# Binding the loops of basic blue protein

The binder covers a patch of loops on basic blue protein, a target from flowering plants, where aromatic rings, a methionine and a proline lie among polar and charged side chains. It is an 85-residue minibinder that meets this surface with helices 1 and 2. All structures and binding effects here are computed, and only experiments could confirm them.

Target sequence: MAKGRGSASWSARAIVTLMAVSVLLLQADYVQAATYTVGDSGIWTFNAVGWPKGKHFRAGDVLVFNYNPRMHNVVKVDSGSYNNCKTPTGAKPYTSGKDRITLSKGQNFFICNFPNHCESDMKIAVTAV

Starting binder: SKVFELFEENKQLFREASDAAKAALEKLKDNPEKYDKARQAQKKQEREAAAKIEAAKNEEELEKAVEQVRKDKEEFEKELEEIVQ

Each variant is made from the best design so far and compared with it. Changes always refer to binder residues.

## Contacts along both helices

Q: Does F4G/F7S make the starting design a weaker binder?

A: Yes, it is predicted to be weaker. On helix 1, F7 rests against target R70 and M71, while F4 only grazes R70. The variant cannot be placed reliably on the target. Stripping away both rings probably costs packing, and glycine may also loosen the helix.

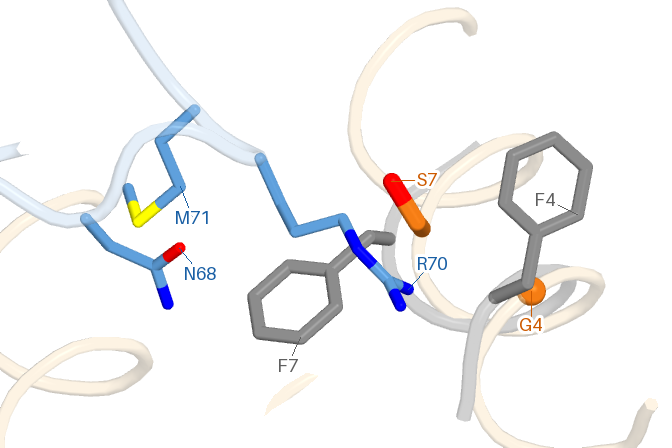
F4G/F7S laid onto the earlier pose near target R70 and M71, with old side chains gray, new ones orange and target residues blue. Throughout, dashed lines are the polar contacts of just the one model drawn; the text goes by what most predictions agree on, which may be fewer bonds.

Q: Is the binder improved by K43L/R47L?

A: It appears not; predicted binding worsens. On helix 2, K43 lies against target N47, and R47 hydrogen-bonds to that residue's backbone. Leucine side chains cannot form such a bond, which may explain the loss, though the variant's own contacts are uncertain.

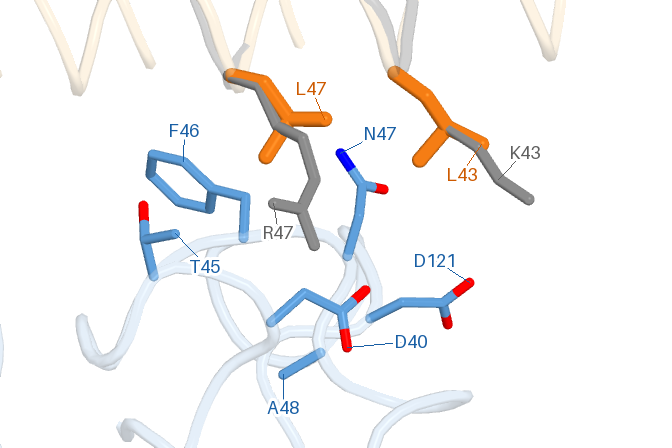
K43L/R47L overlaid on the earlier pose near target F46, N47 and D121.

Q: What does F14W/E54N do to the strength of the complex?

A: It weakens the modelled complex. F14 on helix 1 nestles among target F46, N116 and H117, and E54 on helix 2 touches target M71. No dependable arrangement emerges for the variant. Tryptophan may be too bulky, but its effect cannot be separated from that of E54N.

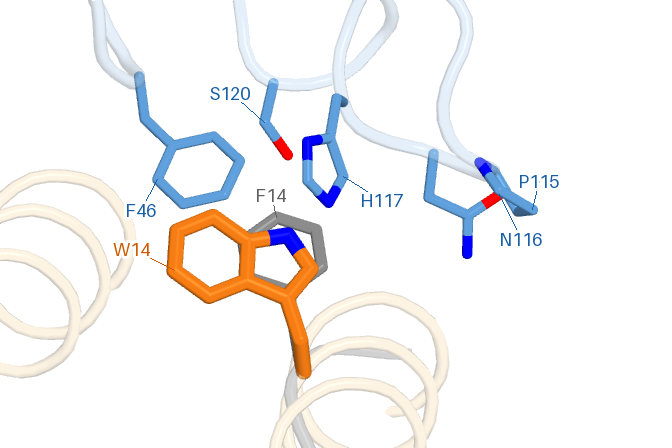
F14W overlaid on the earlier pose among target F46, N116 and H117.

Q: Does F4D/S18L make this a weaker binder?

A: No, it is predicted to be a far stronger one. D4 replaces a glancing contact with a salt bridge to target R70. Further along helix 1, L18 meets target N116 as serine does, but offers more nonpolar surface. Binder E54 shifts from target M71 to Y67 and N68, and binder D19 loses its hydrogen bond to target N116. Either change could drive the gain, and both are carried forward.

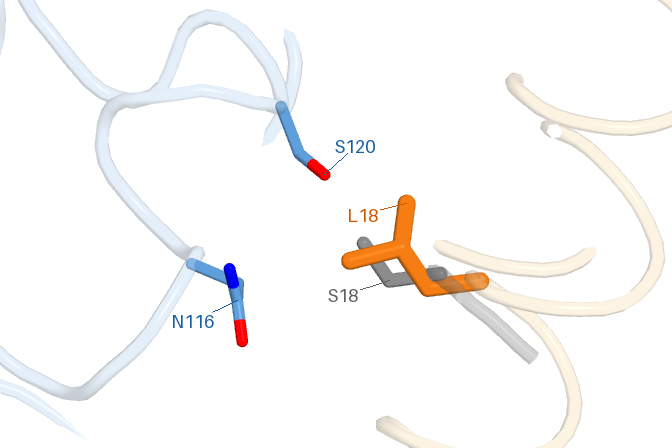
S18L beside target N116 and S120.

## Around target F46 and N116

Q: Is the binder improved by F14N/A50P?

A: It appears not; computed binding is far worse. Binder F14 and A50 both lean on target F46, and the variant has no trustworthy placement. Asparagine removes an aromatic contact and proline may distort helix 2 at position 50, so either could be responsible.

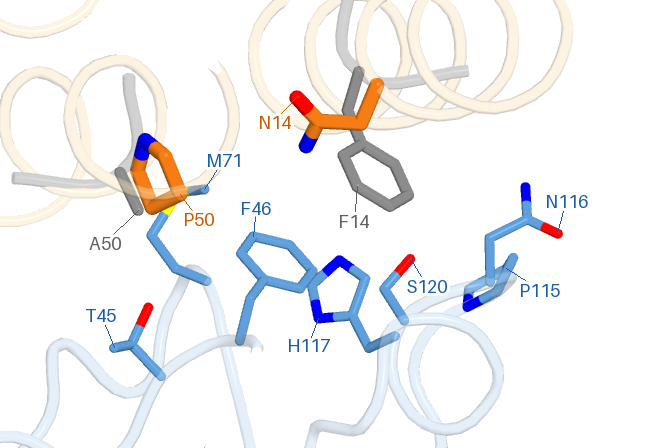
F14N/A50P near target F46, N116 and H117.

Q: What does E46P do to the strength of the complex?

A: It greatly strengthens the predicted complex. Binder E46 touches target F46 and hydrogen-bonds to target S120; proline packs against both. Binder K11, R15 and L18 all gain contact with target P115, while binder F14 and E54 shed some contacts. Proline often disrupts helices, but here its compact, uncharged ring may let the binder settle more snugly. E46P is carried forward.

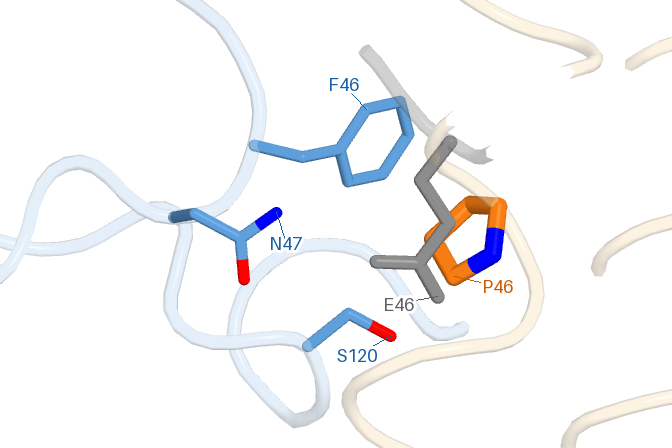
Binder change E46P beside target F46, N47 and S120.

Q: Does Q42Y/I53M weaken the binder?

A: Yes, predicted binding is much weaker. On helix 2, Q42 hydrogen-bonds to target N116 and, through its backbone, to target S120. Tyrosine keeps the first bond and packs against target N116 and E119, but the second disappears, as do the bonds from binder R39 and Q45 to this loop. M53 touches target M71 just as isoleucine does. The disturbed polar network is a plausible cause, although I53M may contribute.

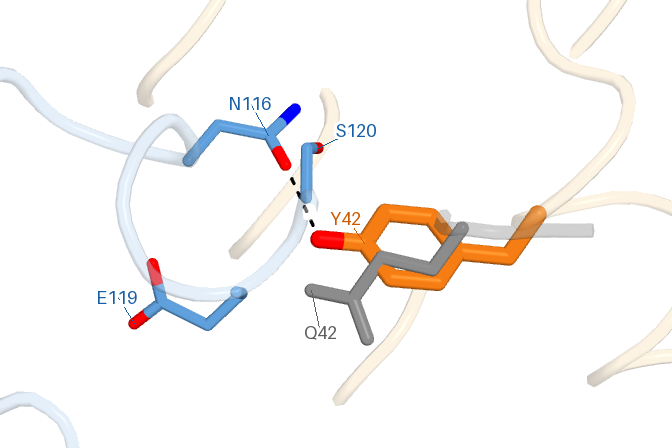
Q42Y beside target N116, E119 and S120.

## The loop bearing target R70

Q: Is the binder improved by F7Y?

A: It appears not; predicted binding stays about the same. Tyrosine preserves the ring's contacts with target R70 and M71 and adds a hydrogen bond to target N68. That bond may merely repay the cost of taking the hydroxyl out of water. F7 stays.

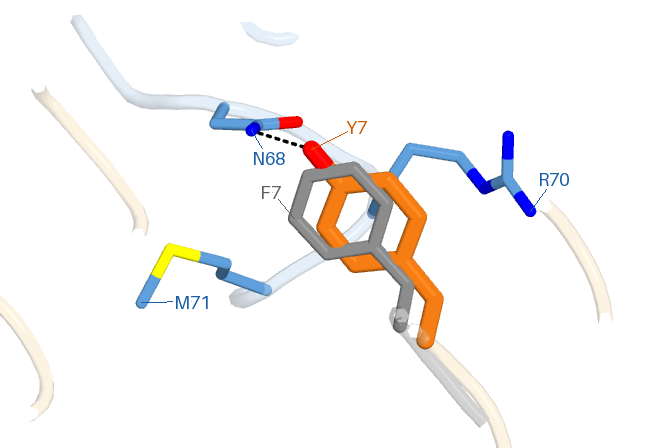
F7Y beside target N68, R70 and M71.

Q: What does D4L do to the strength of the complex?

A: It sharply weakens the modelled complex. Leucine resembles aspartate in shape but cannot form its salt bridge with target R70, and the binder's position becomes uncertain. This single change suggests that the arginine needs a polar partner.

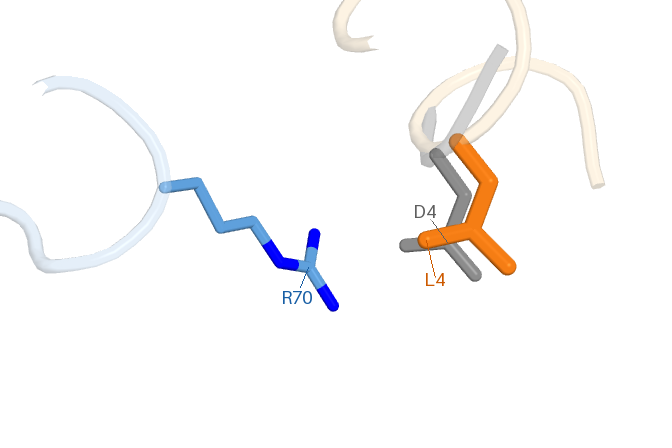
D4L overlaid on the earlier pose beside target R70.

## The binding face of helix 2

Q: Does A50W make this a weaker binder?

A: Yes, it is expected to be far weaker. Alanine touches only target F46, whereas tryptophan also reaches target M71 and H72, hydrogen-bonding to the latter. Contacts shift elsewhere: binder F14 leaves target F46 for P115, and binder Q42 loses its backbone bond to target S120. The large ring probably wedges the interface out of its preferred fit despite the added contacts.

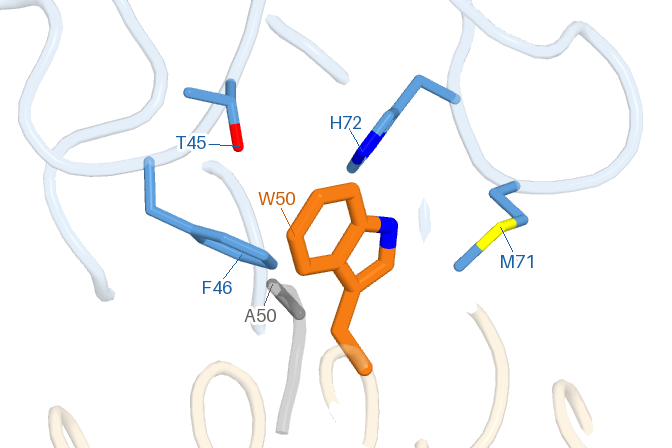
A50W among target F46, M71 and H72.

Q: Is the binder improved by P46L?

A: It appears not; predicted binding falls steeply. Proline fits against target F46 and S120, while the leucine variant yields no reliable complex. With both glutamate and leucine faring worse, proline's compact shape or backbone geometry seems to matter more than simply being nonpolar.

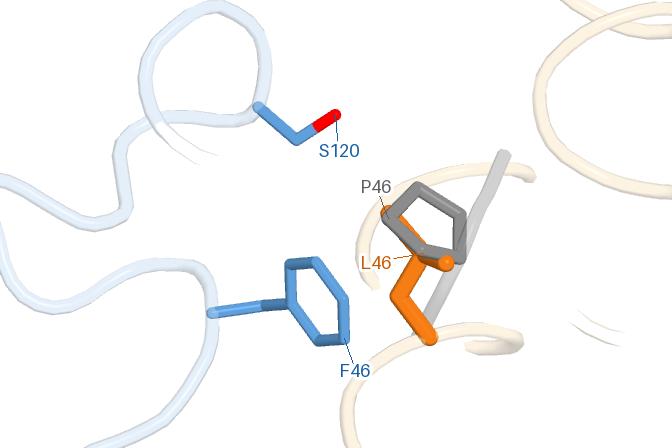
Binder change P46L beside target F46 and S120.

Q: What does Q42M do to the strength of the complex?

A: It weakens it greatly in the prediction. Methionine lies against target E119 but gives up the hydrogen bonds to target N116 and S120. Binder R39 and Q45 lose their bonds to the loop too, as with Q42Y/I53M. Glutamine's slim, polar side chain probably helps organize this network.

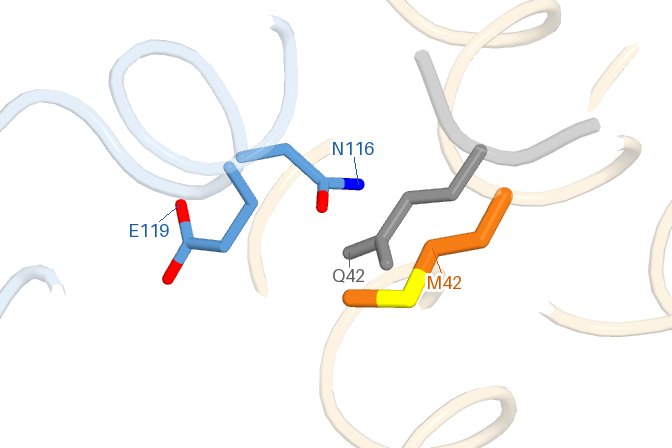
Q42M beside target N116 and E119.

## The loop bearing target P115

Q: Does R15I weaken the binder?

A: Yes, computed binding is weaker. Arginine and isoleucine both rest on target P115, so the contacts do not explain the difference. This spot on helix 1 may prefer a polar side chain.

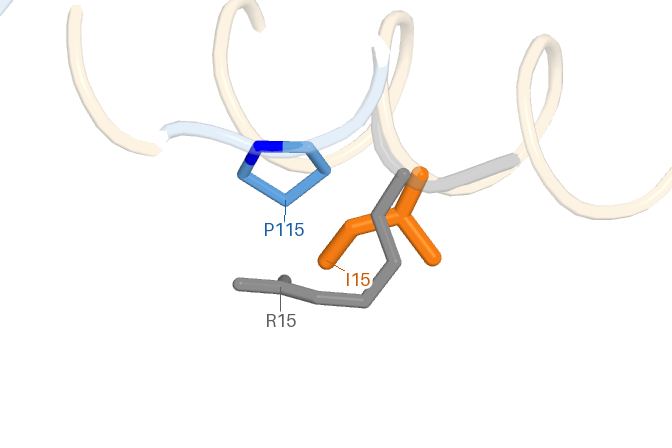
R15I beside target P115.

Q: Is the binder improved by F14D/R15Q?

A: It appears so; predicted binding improves. F14 packs against target F46 and H117, whereas D14 hydrogen-bonds to H117 and touches target P115. Q15 keeps arginine's contact with P115. Helix 2 adjusts as well, with binder R47 reaching target F46 and binder P46 moving from target S120 to N116. A well-placed polar bond may outweigh the lost ring, but neither change is tested alone. Both are carried forward.

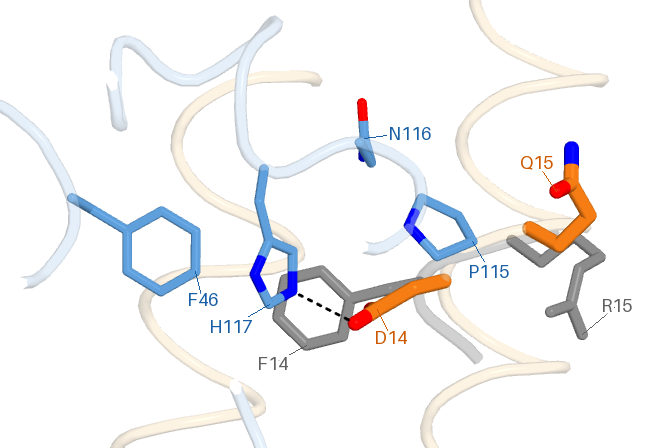
F14D/R15Q near target F46, P115 and H117.

## Partners of target N116, M71 and R70

Q: What does Q42H/I53N do to the strength of the complex?

A: It is predicted to weaken it severely. Q42 hydrogen-bonds to target N116, and I53 covers target M71. The variant's placement is too uncertain to read new contacts. Histidine may miss glutamine's bonding geometry, and asparagine is probably a poorer partner for methionine.

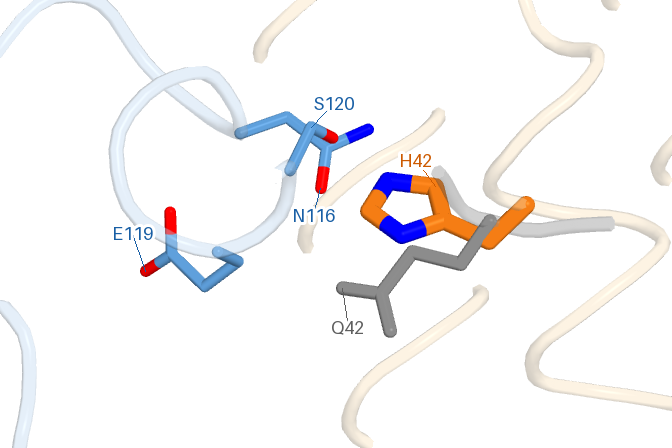
Q42H overlaid on the earlier pose near target N116, E119 and S120.

Q: Does D4N make this a weaker binder?

A: No, predicted binding is essentially unchanged. A hydrogen bond to target R70 replaces the salt bridge. Read alongside D4L, this suggests that polar bonding matters more here than a full negative charge. D4 stays.

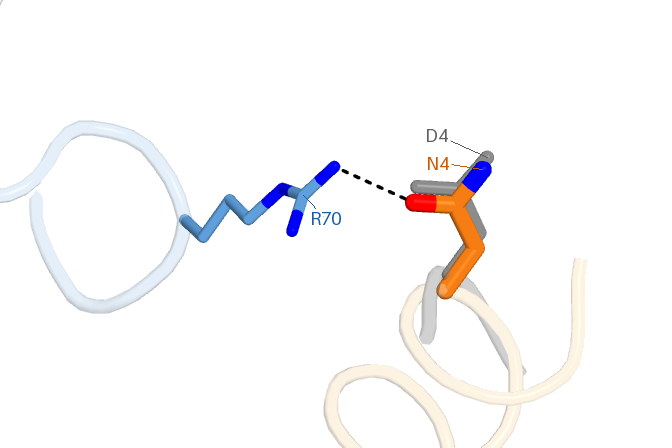
D4N beside target R70.

## The whole interface

The best design overall carries F4D/F14D/R15Q/S18L/E46P. It is predicted to bind far better than the start, and its interface is modelled with confidence.

Final binder: SKVDELFEENKQLDQEALDAAKAALEKLKDNPEKYDKARQAQKKQPREAAAKIEAAKNEEELEKAVEQVRKDKEEFEKELEEIVQ

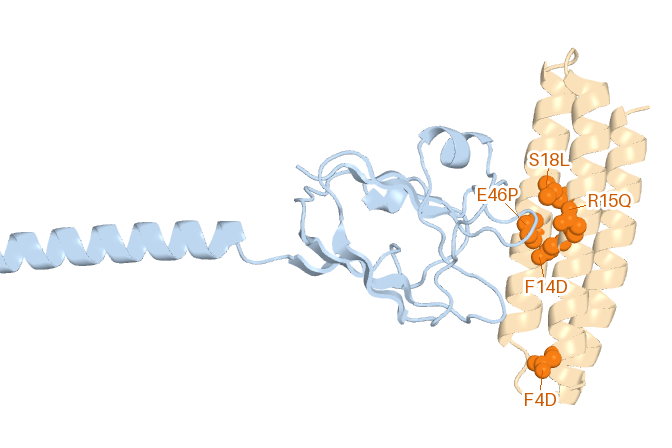
The final complex, with the target pale blue, the binder pale orange and the side chains of F4D/F14D/R15Q/S18L/E46P as orange spheres.

On helix 1, the predictions favor aspartate or asparagine at position 4 for target R70, and phenylalanine or tyrosine at 7 for target R70 and M71. They also favor D14, Q15 and L18 against the loop around target P115, though each arrives in a paired change.

On helix 2, they favor compact residues against target F46: proline at binder position 46 and alanine at 50. Glutamine is preferred at 42, bonding to target N116 alongside binder Q45. With less direct support, they favor keeping K43 for target D121, R47 for target F46 and nonpolar I53 for target M71.

The changes to avoid, by these predictions, are leucine at binder position 4 or 46, isoleucine at 15, methionine at 42 and tryptophan at 50. On these loops, extra hydrophobic bulk seems a poor substitute for close fit and well-placed hydrogen bonds.